# Reading a nanobody interface on heterodisulfide reductase subunit A-like protein

A proline in a cysteine-rich loop marks this site on a bacterial heterodisulfide reductase subunit A-like protein. The binder is a 119-residue nanobody, numbered sequentially rather than by an antibody scheme. All structures and binding effects here are computed estimates that only experiments could confirm.

Target sequence: MKKKAILMCSCSFACPSMVNLNFPTFIERVRLEIPHDYMVVHPRLCETNGEALMEDLLKKDGVVYVTAACKIEKQAKLLRDGFQRAGVPMDTHTWKPVSIQFKNTEQAFEDVKKAVEEAGT

Starting binder: EVQLVESGGGLVQPGGSLRLSCAASGFTFSDYYMSWVRQAPGKGLEWVATIEDDEDDKDYVDSVKGRFTISRDNAKKSLYLQMNSLRAEDTAVYYCAKHPDSYYIKMYRGQGTLVTVSS

Modelled complex:
């Protein structure tokens, strides 16, 4: 079984498209209610230090990364360089993006829960 | 200095229409995603709609889909919200909001424009 890492991007608690999401509640529900091996909250996963984080994390074999952040297409565009530098393909075997953009806390939680459950199989 | 000035609010009956405008200055408007957010009396902020710097990429909260249309004119540095089939629950102060990035690290919004939907 692969280990599961959940990375949550808060967008510095400043993104207008995420104002319906109660980040403190979302983070704590994920921590307490969704099984995982690693959990990270990052303020701007799309920036250079988020790409560098992903590059370094992807060097570890046997982990699937669930990234709860902006739209899936945008996550792919912004993280592409980190995956390329790590030599890891952007596919569902190692990476399961989840959009939390435009969602309330309950919607975002349920979508992360589903992605982690799918990562278990 | 980022400035956002909303206008076009007012009192309207249920089923009516309003068009909100937002004049933007102090940043390169065409480089940024823009949103409308609203705050009903005694409630927190609610996201309404977002338009990307590409005029064709738009997203809406479910409760306004089919009734509201977000648009922008990058040459005029203006953001718009066409609101049709208004309902009492749309009553709120509407804010034009600029999305953050690594230079503009917070959500900037104007002072808002009040929309009241009442018979």
């Amino acid at each position: 079984m692969k280990k599961k890492a959940i990375l949550m991007c808060s967008c510095s608690f400043a993104c207008p498209s995420m104002v319906n999401l109660n980040f403190p509640t979302f983070i704590e529900r994920v921590r307490l209610e969704i099984p995982h091996d690693y959990m990270v909250v990052h303020p701007r996963l799309c920036e250079t230090n988020g790409e560098a984080l992903m590059e370094d994390l992807l060097k570890k074999d046997g982990v699937v990364y669930v990234t709860a952040a902006c739209k899936i297409e945008k996550q792919a565009k912004l993280l592409r360089d980190g995956f390329q530098r790590a030599g890891v393909p952007m596919d569902t075997h190692t990476w399961k993006p989840v959009s939390i953009q435009f969602k309330n806390t309950e919607q975002a939680f349920e979508d992360v829960k589903k992605a982690v459950e799918e990562a278990g199989t | 200095e980022v400035q956002l000035v909303e206008s076009g609010g007012g009192l309207v009956q249920p089923g009516g229409s309003l068009r909100l405008s937002c004049a933007a200055s102090g940043f390169t408007f065409s480089d940024y995603y823009m949103s409308w957010v609203r705050q009903a009396p005694g409630k927190g902020l609610e996201w309404v709609a977002t338009i990307e710097d590409d005029e064709d990429d738009k997203d809406y909260v479910d409760s306004v889909k089919g009734r509201f249309t977000i648009s922008r004119d990058n040459a005029k540095k203006s953001l718009y919200l066409q609101m049709n089939s208004l309902r009492a629950e749309d009553t709120a102060v509407y804010y034009c909001a600029k999305h953050p990035d690594s230079y503009y690290i917070k959500m900037y919004r104007g002072q808002g424009t009040l929309v009241t939907v009442s018979s």

That proline, target Pro16, meets Ala97, His99 and Met107 in CDR3, the binder's third binding loop. Binder Trp47, Thr50 and Asp59 gather around target Phe102, while binder Glu52 and Asp59 pair with target Lys71. Each variant is built on the running best, initially this starting design.

## Asp59Tyr

Problem: Is the Asp59Tyr variant predicted to be a poorer binder than the running best?

Solution: No, a roughly equivalent one. In CDR2, Asp59 forms a salt bridge with target Lys71 and rests against target Phe102. Tyrosine keeps only the Phe102 contact, while binder His99 gains contact with target Ser17 and binder Tyr104 a backbone hydrogen bond to target Arg44. Gains and loss may cancel. The change is not kept.

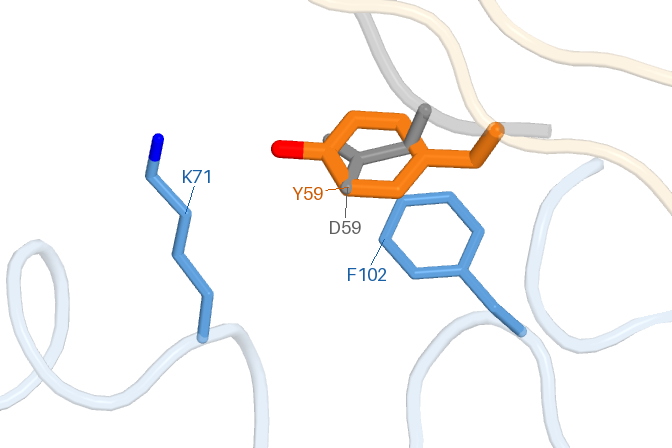
Asp59Tyr, with the old side chain in gray, the new one in orange, and target Lys71 and Phe102 in blue. Dashes in these pictures mark polar contacts in a single prediction; only those that persist from model to model count as bonds in the text.

## Asp59Leu

Problem: Asp59Leu: keep or toss, binding-wise?

Solution: Toss; predicted binding worsens sharply. The variant has no reliable modelled position on the target. Tyrosine also gives up the salt bridge, so lost charge alone is an unlikely cause. Perhaps branched, nonpolar leucine suits the space beside target Lys71 poorly.

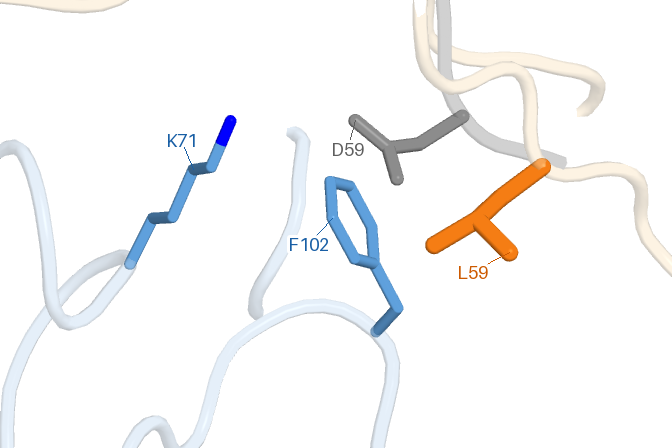
Asp59Leu beside target Lys71 and Phe102.

## Tyr33Asp+Pro100Asp

Problem: Should I expect Tyr33Asp+Pro100Asp to leave binding intact, or change it?

Solution: Expect a change for the worse. Tyr33 in CDR1 leans on target Lys74, in a helix, and Pro100 in CDR3 lies against target Ala14 and Cys15. Small, charged aspartates may be poor replacements for these rings, but their placement is uncertain and neither can be blamed alone.

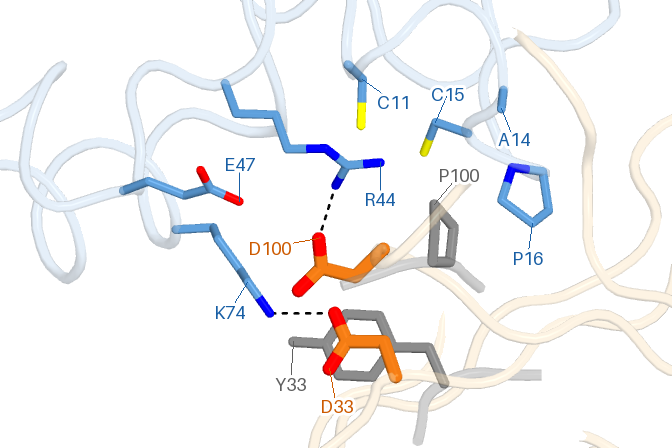
Tyr33Asp+Pro100Asp with target residues including Ala14, Cys15 and Lys74.

## Glu52Gln+Pro100Asp

Problem: Could you say whether Glu52Gln+Pro100Asp is favourable for binding?

Solution: It is predicted to be strongly unfavourable. Glutamine removes the CDR2 charge that pairs with target Lys71, and aspartate again replaces the proline against the target loop. No dependable complex emerges, and either loss could matter.

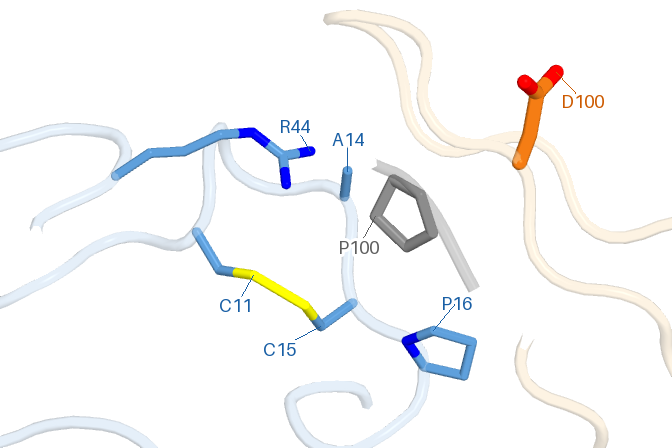
Pro100Asp with target Cys11, Ala14, Cys15, Pro16 and Arg44.

## Glu52Tyr+Met107Phe

Problem: Might the Glu52Tyr+Met107Phe variant be expected to bind more poorly?

Solution: Yes, much poorer binding is expected. Tyrosine cannot reproduce the salt bridge to target Lys71, and a rigid ring replaces the flexible methionine lying on target Pro16 and Val19. Lost charge or crowding could be responsible, though the new contacts are unresolved.

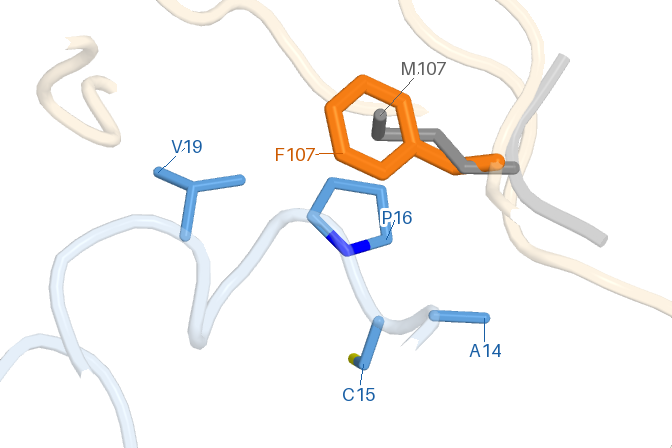
Met107Phe with target Ala14, Cys15, Pro16 and Val19.

## Ala97Leu+Pro100Glu

Problem: Would Ala97Leu+Pro100Glu make the binder better?

Solution: Probably not; it looks far worse in the prediction. Little Ala97 sits against target Pro16, where leucine may not fit, and glutamate brings charge and flexibility beside target Ala14 and Cys15. Without a trustworthy bound model, both explanations remain guesses.

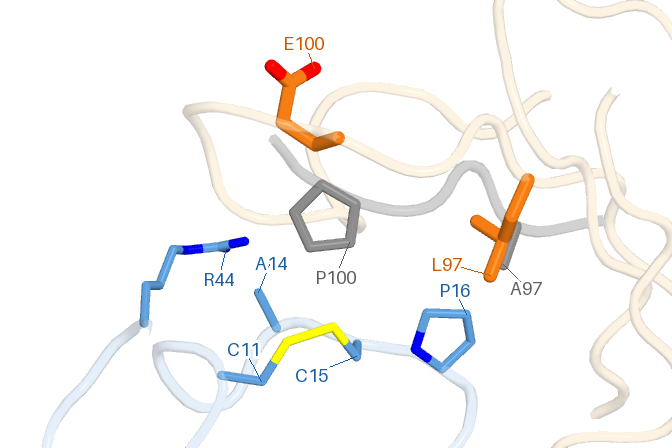
Ala97Leu+Pro100Glu with target residues including Ala14, Cys15 and Pro16.

## Asp59Arg+Asp101Glu

Problem: Is the Asp59Arg+Asp101Glu variant a poorer binder than the running best?

Solution: Yes, a far poorer one, by prediction. Arginine puts a positive charge where aspartate pairs with target Lys71, which suggests repulsion. Glutamate lengthens a CDR3 residue that only grazes target Arg44. The variant cannot be placed with confidence, and the two effects cannot be separated.

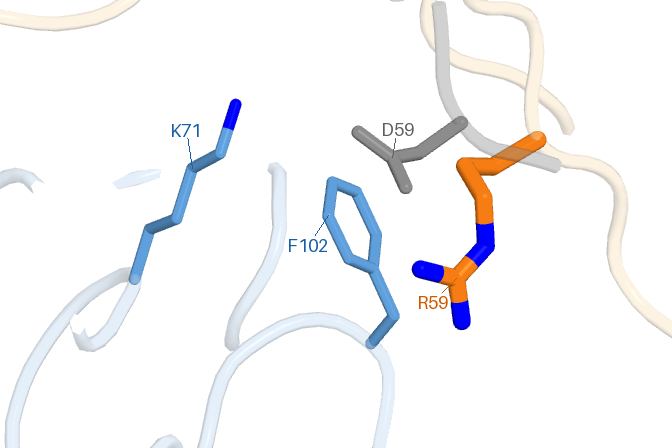
Asp59Arg beside target Lys71 and Phe102.

## Asp59Tyr+His99Asp

Problem: Asp59Tyr+His99Asp: keep or toss, binding-wise?

Solution: Keep; predicted binding improves greatly. Tyr59 stays on target Phe102 and swaps the salt bridge to target Lys71 for a hydrogen bond. Where His99 rests on target Pro16, Asp99 lightly brushes target Cys15, Pro16, Lys74 and Gln101.

Since Asp59Tyr alone is neutral, the gain points to His99Asp, at least alongside Tyr59. Such light contacts hardly explain its size, though attraction to the positive target Lys74 is plausible. Both changes enter the running best.

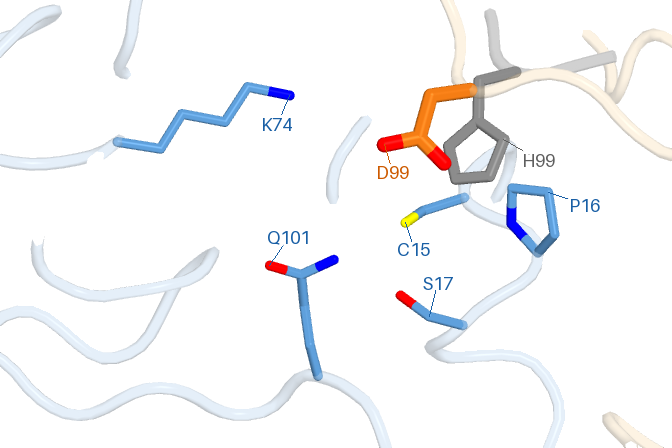
His99Asp with target Cys15, Pro16, Ser17, Lys74 and Gln101.

## Ser102Gly

Problem: Should I expect Ser102Gly to leave binding intact, or change it?

Solution: Expect a large change for the worse. Ser102 in CDR3 only skims target Arg44 and Glu47, so its contacts do not account for this, and the variant yields no convincing bound arrangement. Glycine's backbone freedom may unsettle the loop.

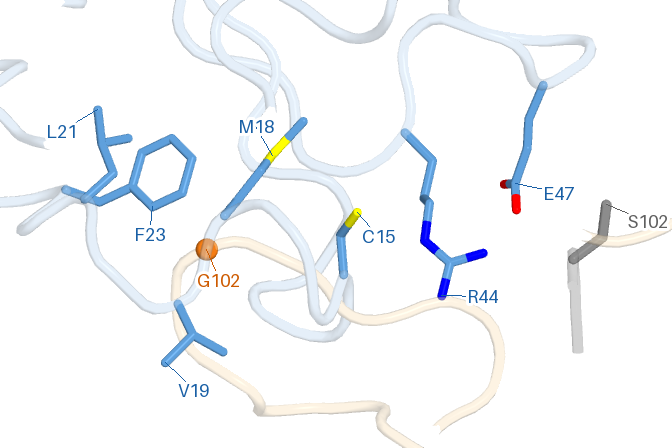
Ser102Gly laid onto the earlier design's pose, with target residues including Arg44 and Glu47.

## Asp99Asn+Tyr104Lys

Problem: Could you say whether Asp99Asn+Tyr104Lys is favourable for binding?

Solution: It is computed to be very unfavourable. Asn99 settles against target Pro16, which Asp99 only brushes, and Lys104 keeps the backbone hydrogen bond to target Arg44. Binder Pro100 loses contact with target Cys15. Both changes make CDR3 more positive near target Lys74 and Arg44, a plausible cost to which either could contribute.

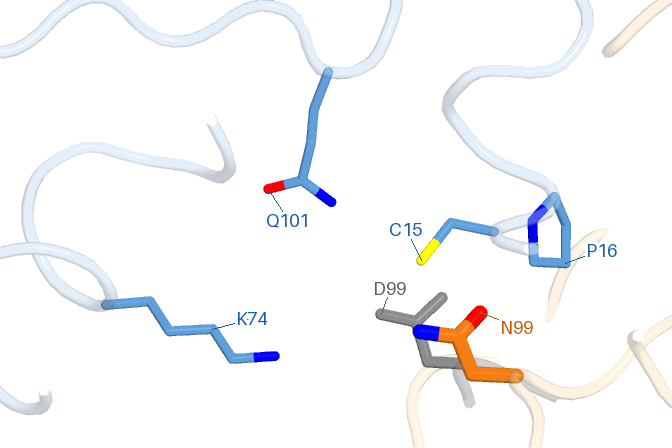
Asp99Asn with target Cys15, Pro16, Lys74 and Gln101.

## Tyr104Ser

Problem: Might the Tyr104Ser variant be expected to bind more poorly?

Solution: No; it is predicted to bind better. Tyrosine and serine both make the backbone hydrogen bond to target Arg44, so the contacts leave the gain unexplained. A small polar side chain may simply be easier to accommodate here. Ser104 joins Tyr59 and Asp99 in the running best.

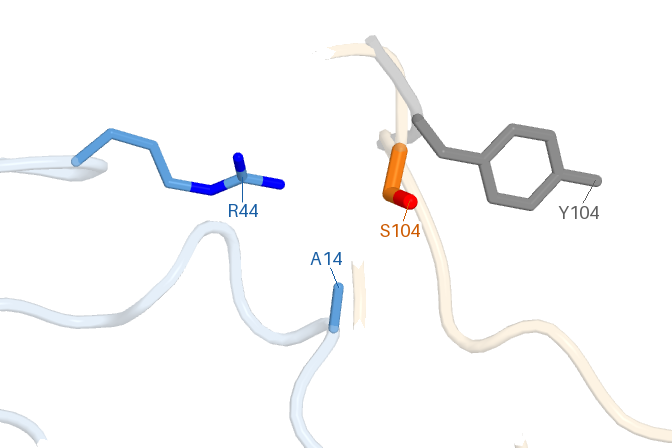
Tyr104Ser beside target Ala14 and Arg44.

## Tyr59Asp+Ser102Gly

Problem: Would Tyr59Asp+Ser102Gly make the binder better?

Solution: Probably not; modelled binding looks far worse. Asp59 touches target Phe102 as tyrosine does, without recovering its salt bridge. Gly102 stays faintly in touch with target Arg44 but leaves target Glu47. Its earlier result makes glycine a suspect, although the change at binder position 59 may contribute.

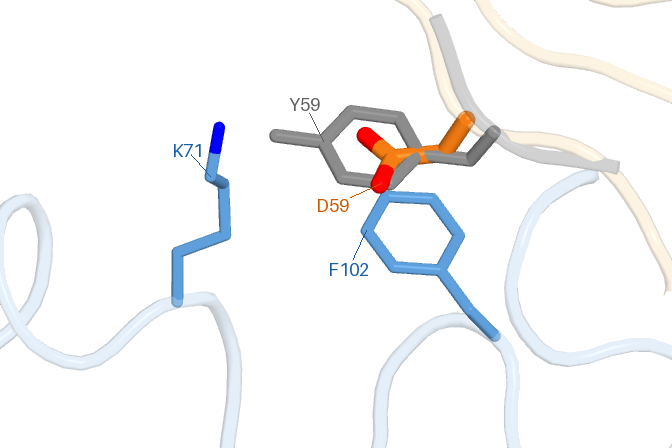
Tyr59Asp beside target Lys71 and Phe102.

## Tyr59His+Ser104Asn

Problem: Is the Tyr59His+Ser104Asn variant a poorer binder than the running best?

Solution: No, it is predicted to be a better one. Histidine keeps a flat ring against target Phe102. Asn104 hydrogen-bonds to target Arg44 in place of serine's backbone bond, and its amide is a natural partner for arginine. Elsewhere, binder framework Val37 reaches target Pro16 and binder Pro100 reaches target Cys11, suggesting a closer fit. The credit belongs to the pair, and both are carried forward.

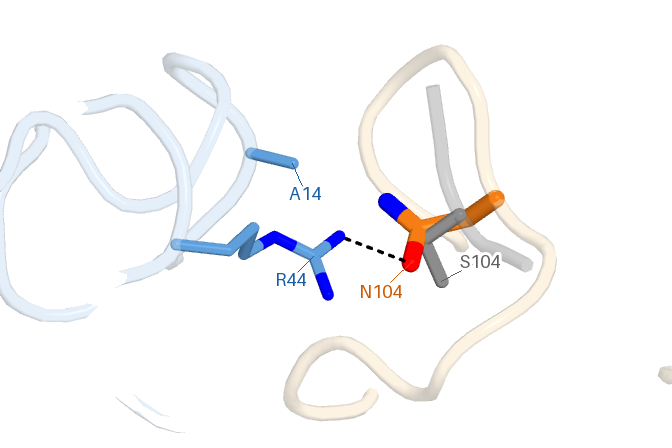
Ser104Asn beside target Ala14 and Arg44.

## Lys98Trp+Lys106Trp

Problem: Lys98Trp+Lys106Trp: keep or toss, binding-wise?

Solution: Toss; computed binding falls steeply. These CDR3 lysines make only glancing contact, Lys98 with target Pro16 and Lys106 with target Ala14. Bulky tryptophans might distort the binder's loop, but there is no reliable complex to check this against.

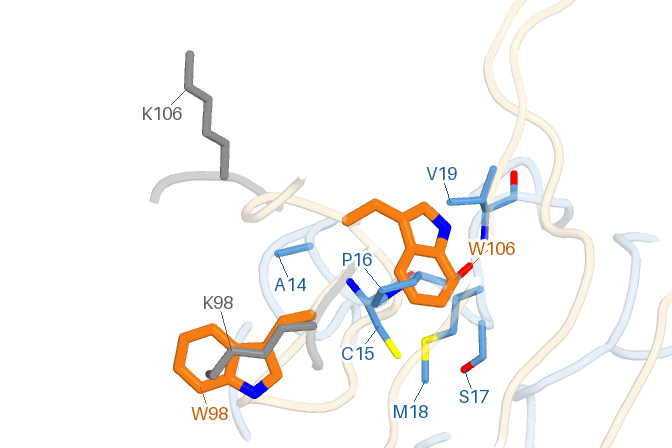
Lys98Trp+Lys106Trp laid onto the earlier design's pose, with target Ala14 through Val19.

## His59Met+Pro100Trp

Problem: Should I expect His59Met+Pro100Trp to leave binding intact, or change it?

Solution: Expect it to become much worse. Methionine removes the ring beside target Phe102, while tryptophan replaces a compact proline nestled against target Cys11, Ala14 and Cys15. Crowding is plausible, but the bound geometry is uncertain and neither change is tested alone.

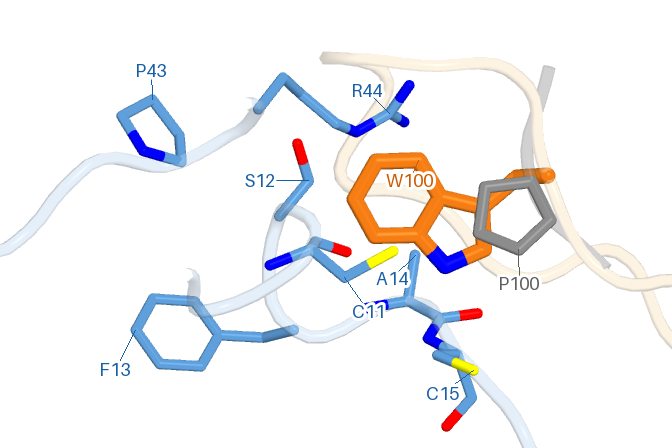
Pro100Trp laid onto the earlier design's pose, with target residues including Cys11, Ala14 and Cys15.

## Ile105Asn

Problem: Could you say whether Ile105Asn is favourable for binding?

Solution: It is predicted to be unfavourable. Ile105 in CDR3 scarcely meets target Ser12, and asparagine adds only faint contact with target Ala14 and Arg44. Binder Glu52 gains packing against target Lys71, but binder Val37 leaves target Pro16, binder Pro100 leaves target Cys11, and binder Asn104 loses its hydrogen bond to target Arg44. The hydrophobic isoleucine may help hold the interface in shape.

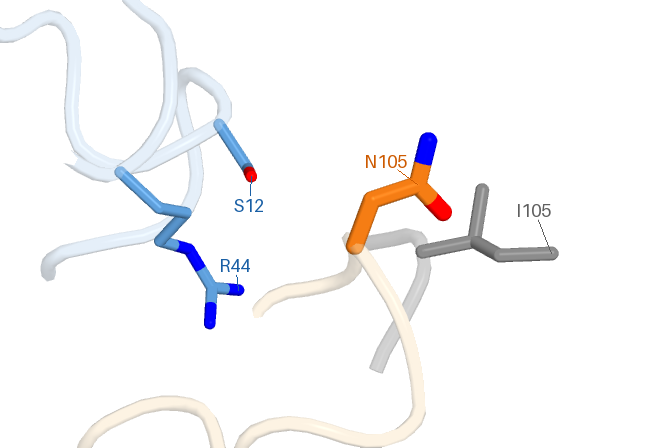
Ile105Asn beside target Ser12 and Arg44.

## His59Trp+Met107Arg

Problem: Might the His59Trp+Met107Arg variant be expected to bind more poorly?

Solution: Yes, far poorer binding is expected. Tryptophan enlarges the ring beside target Phe102, and arginine puts a charge where methionine covers the nonpolar target Ala14 and Pro16. Either could spoil the fit; the model is too uncertain to say how.

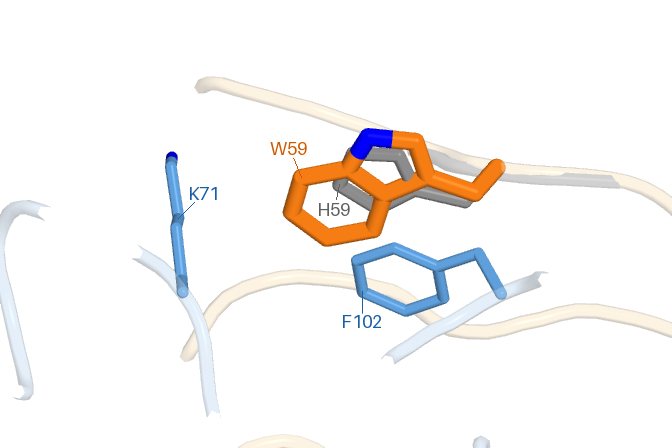
His59Trp laid onto the earlier design's pose, with target Lys71 and Phe102.

## The overall best

The top-ranked design differs from the start by Asp59His+His99Asp+Tyr104Asn. It is predicted to bind far better than the start, and its interface is modelled with confidence.

Final binder: EVQLVESGGGLVQPGGSLRLSCAASGFTFSDYYMSWVRQAPGKGLEWVATIEDDEDDKHYVDSVKGRFTISRDNAKKSLYLQMNSLRAEDTAVYYCAKDPDSYNIKMYRGQGTLVTVSS

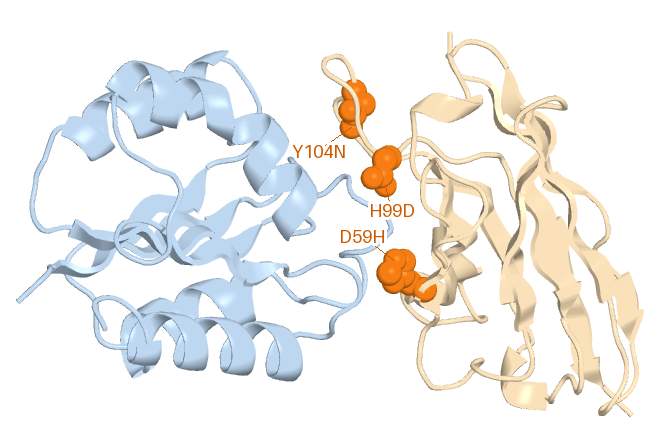
The whole final complex, with the target in pale blue, the binder in pale orange and side chains that differ from the start as orange spheres.

## What this target wants

The predictions favour a close, largely nonpolar cradle for the target's proline loop. Binder Ser35, Val37, Trp47, Ala97 and Met107 surround target Pro16, binder Leu45 meets target Val19, and binder Pro100 fits against target Cys11, Ala14 and Cys15. Target Phe102 lies against binder Trp47, Thr50 and position 59, where histidine, tyrosine and aspartate all appear workable. Several of these positions are never varied, so their roles rest on modelled contacts alone.

Around that core, the predictions favour acidic or small polar partners for the target's positive charges. In the final model, binder Glu52 forms a salt bridge with target Lys71, as binder Asp99 does with target Lys74. Target Arg44 makes a hydrogen bond with binder Asn104 and a backbone hydrogen bond with binder Asp101. Binder Ser102 and Ile105 are worth keeping despite their slight contact.

The clearest things to avoid in the binder are leucine at 59, glycine at 102 and asparagine at 105, each predicted to harm binding on its own. Paired changes also argue, less directly, against replacing Glu52, Pro100 or Met107, adding bulk at 97, 98 or 106, and bringing more positive charge to this site.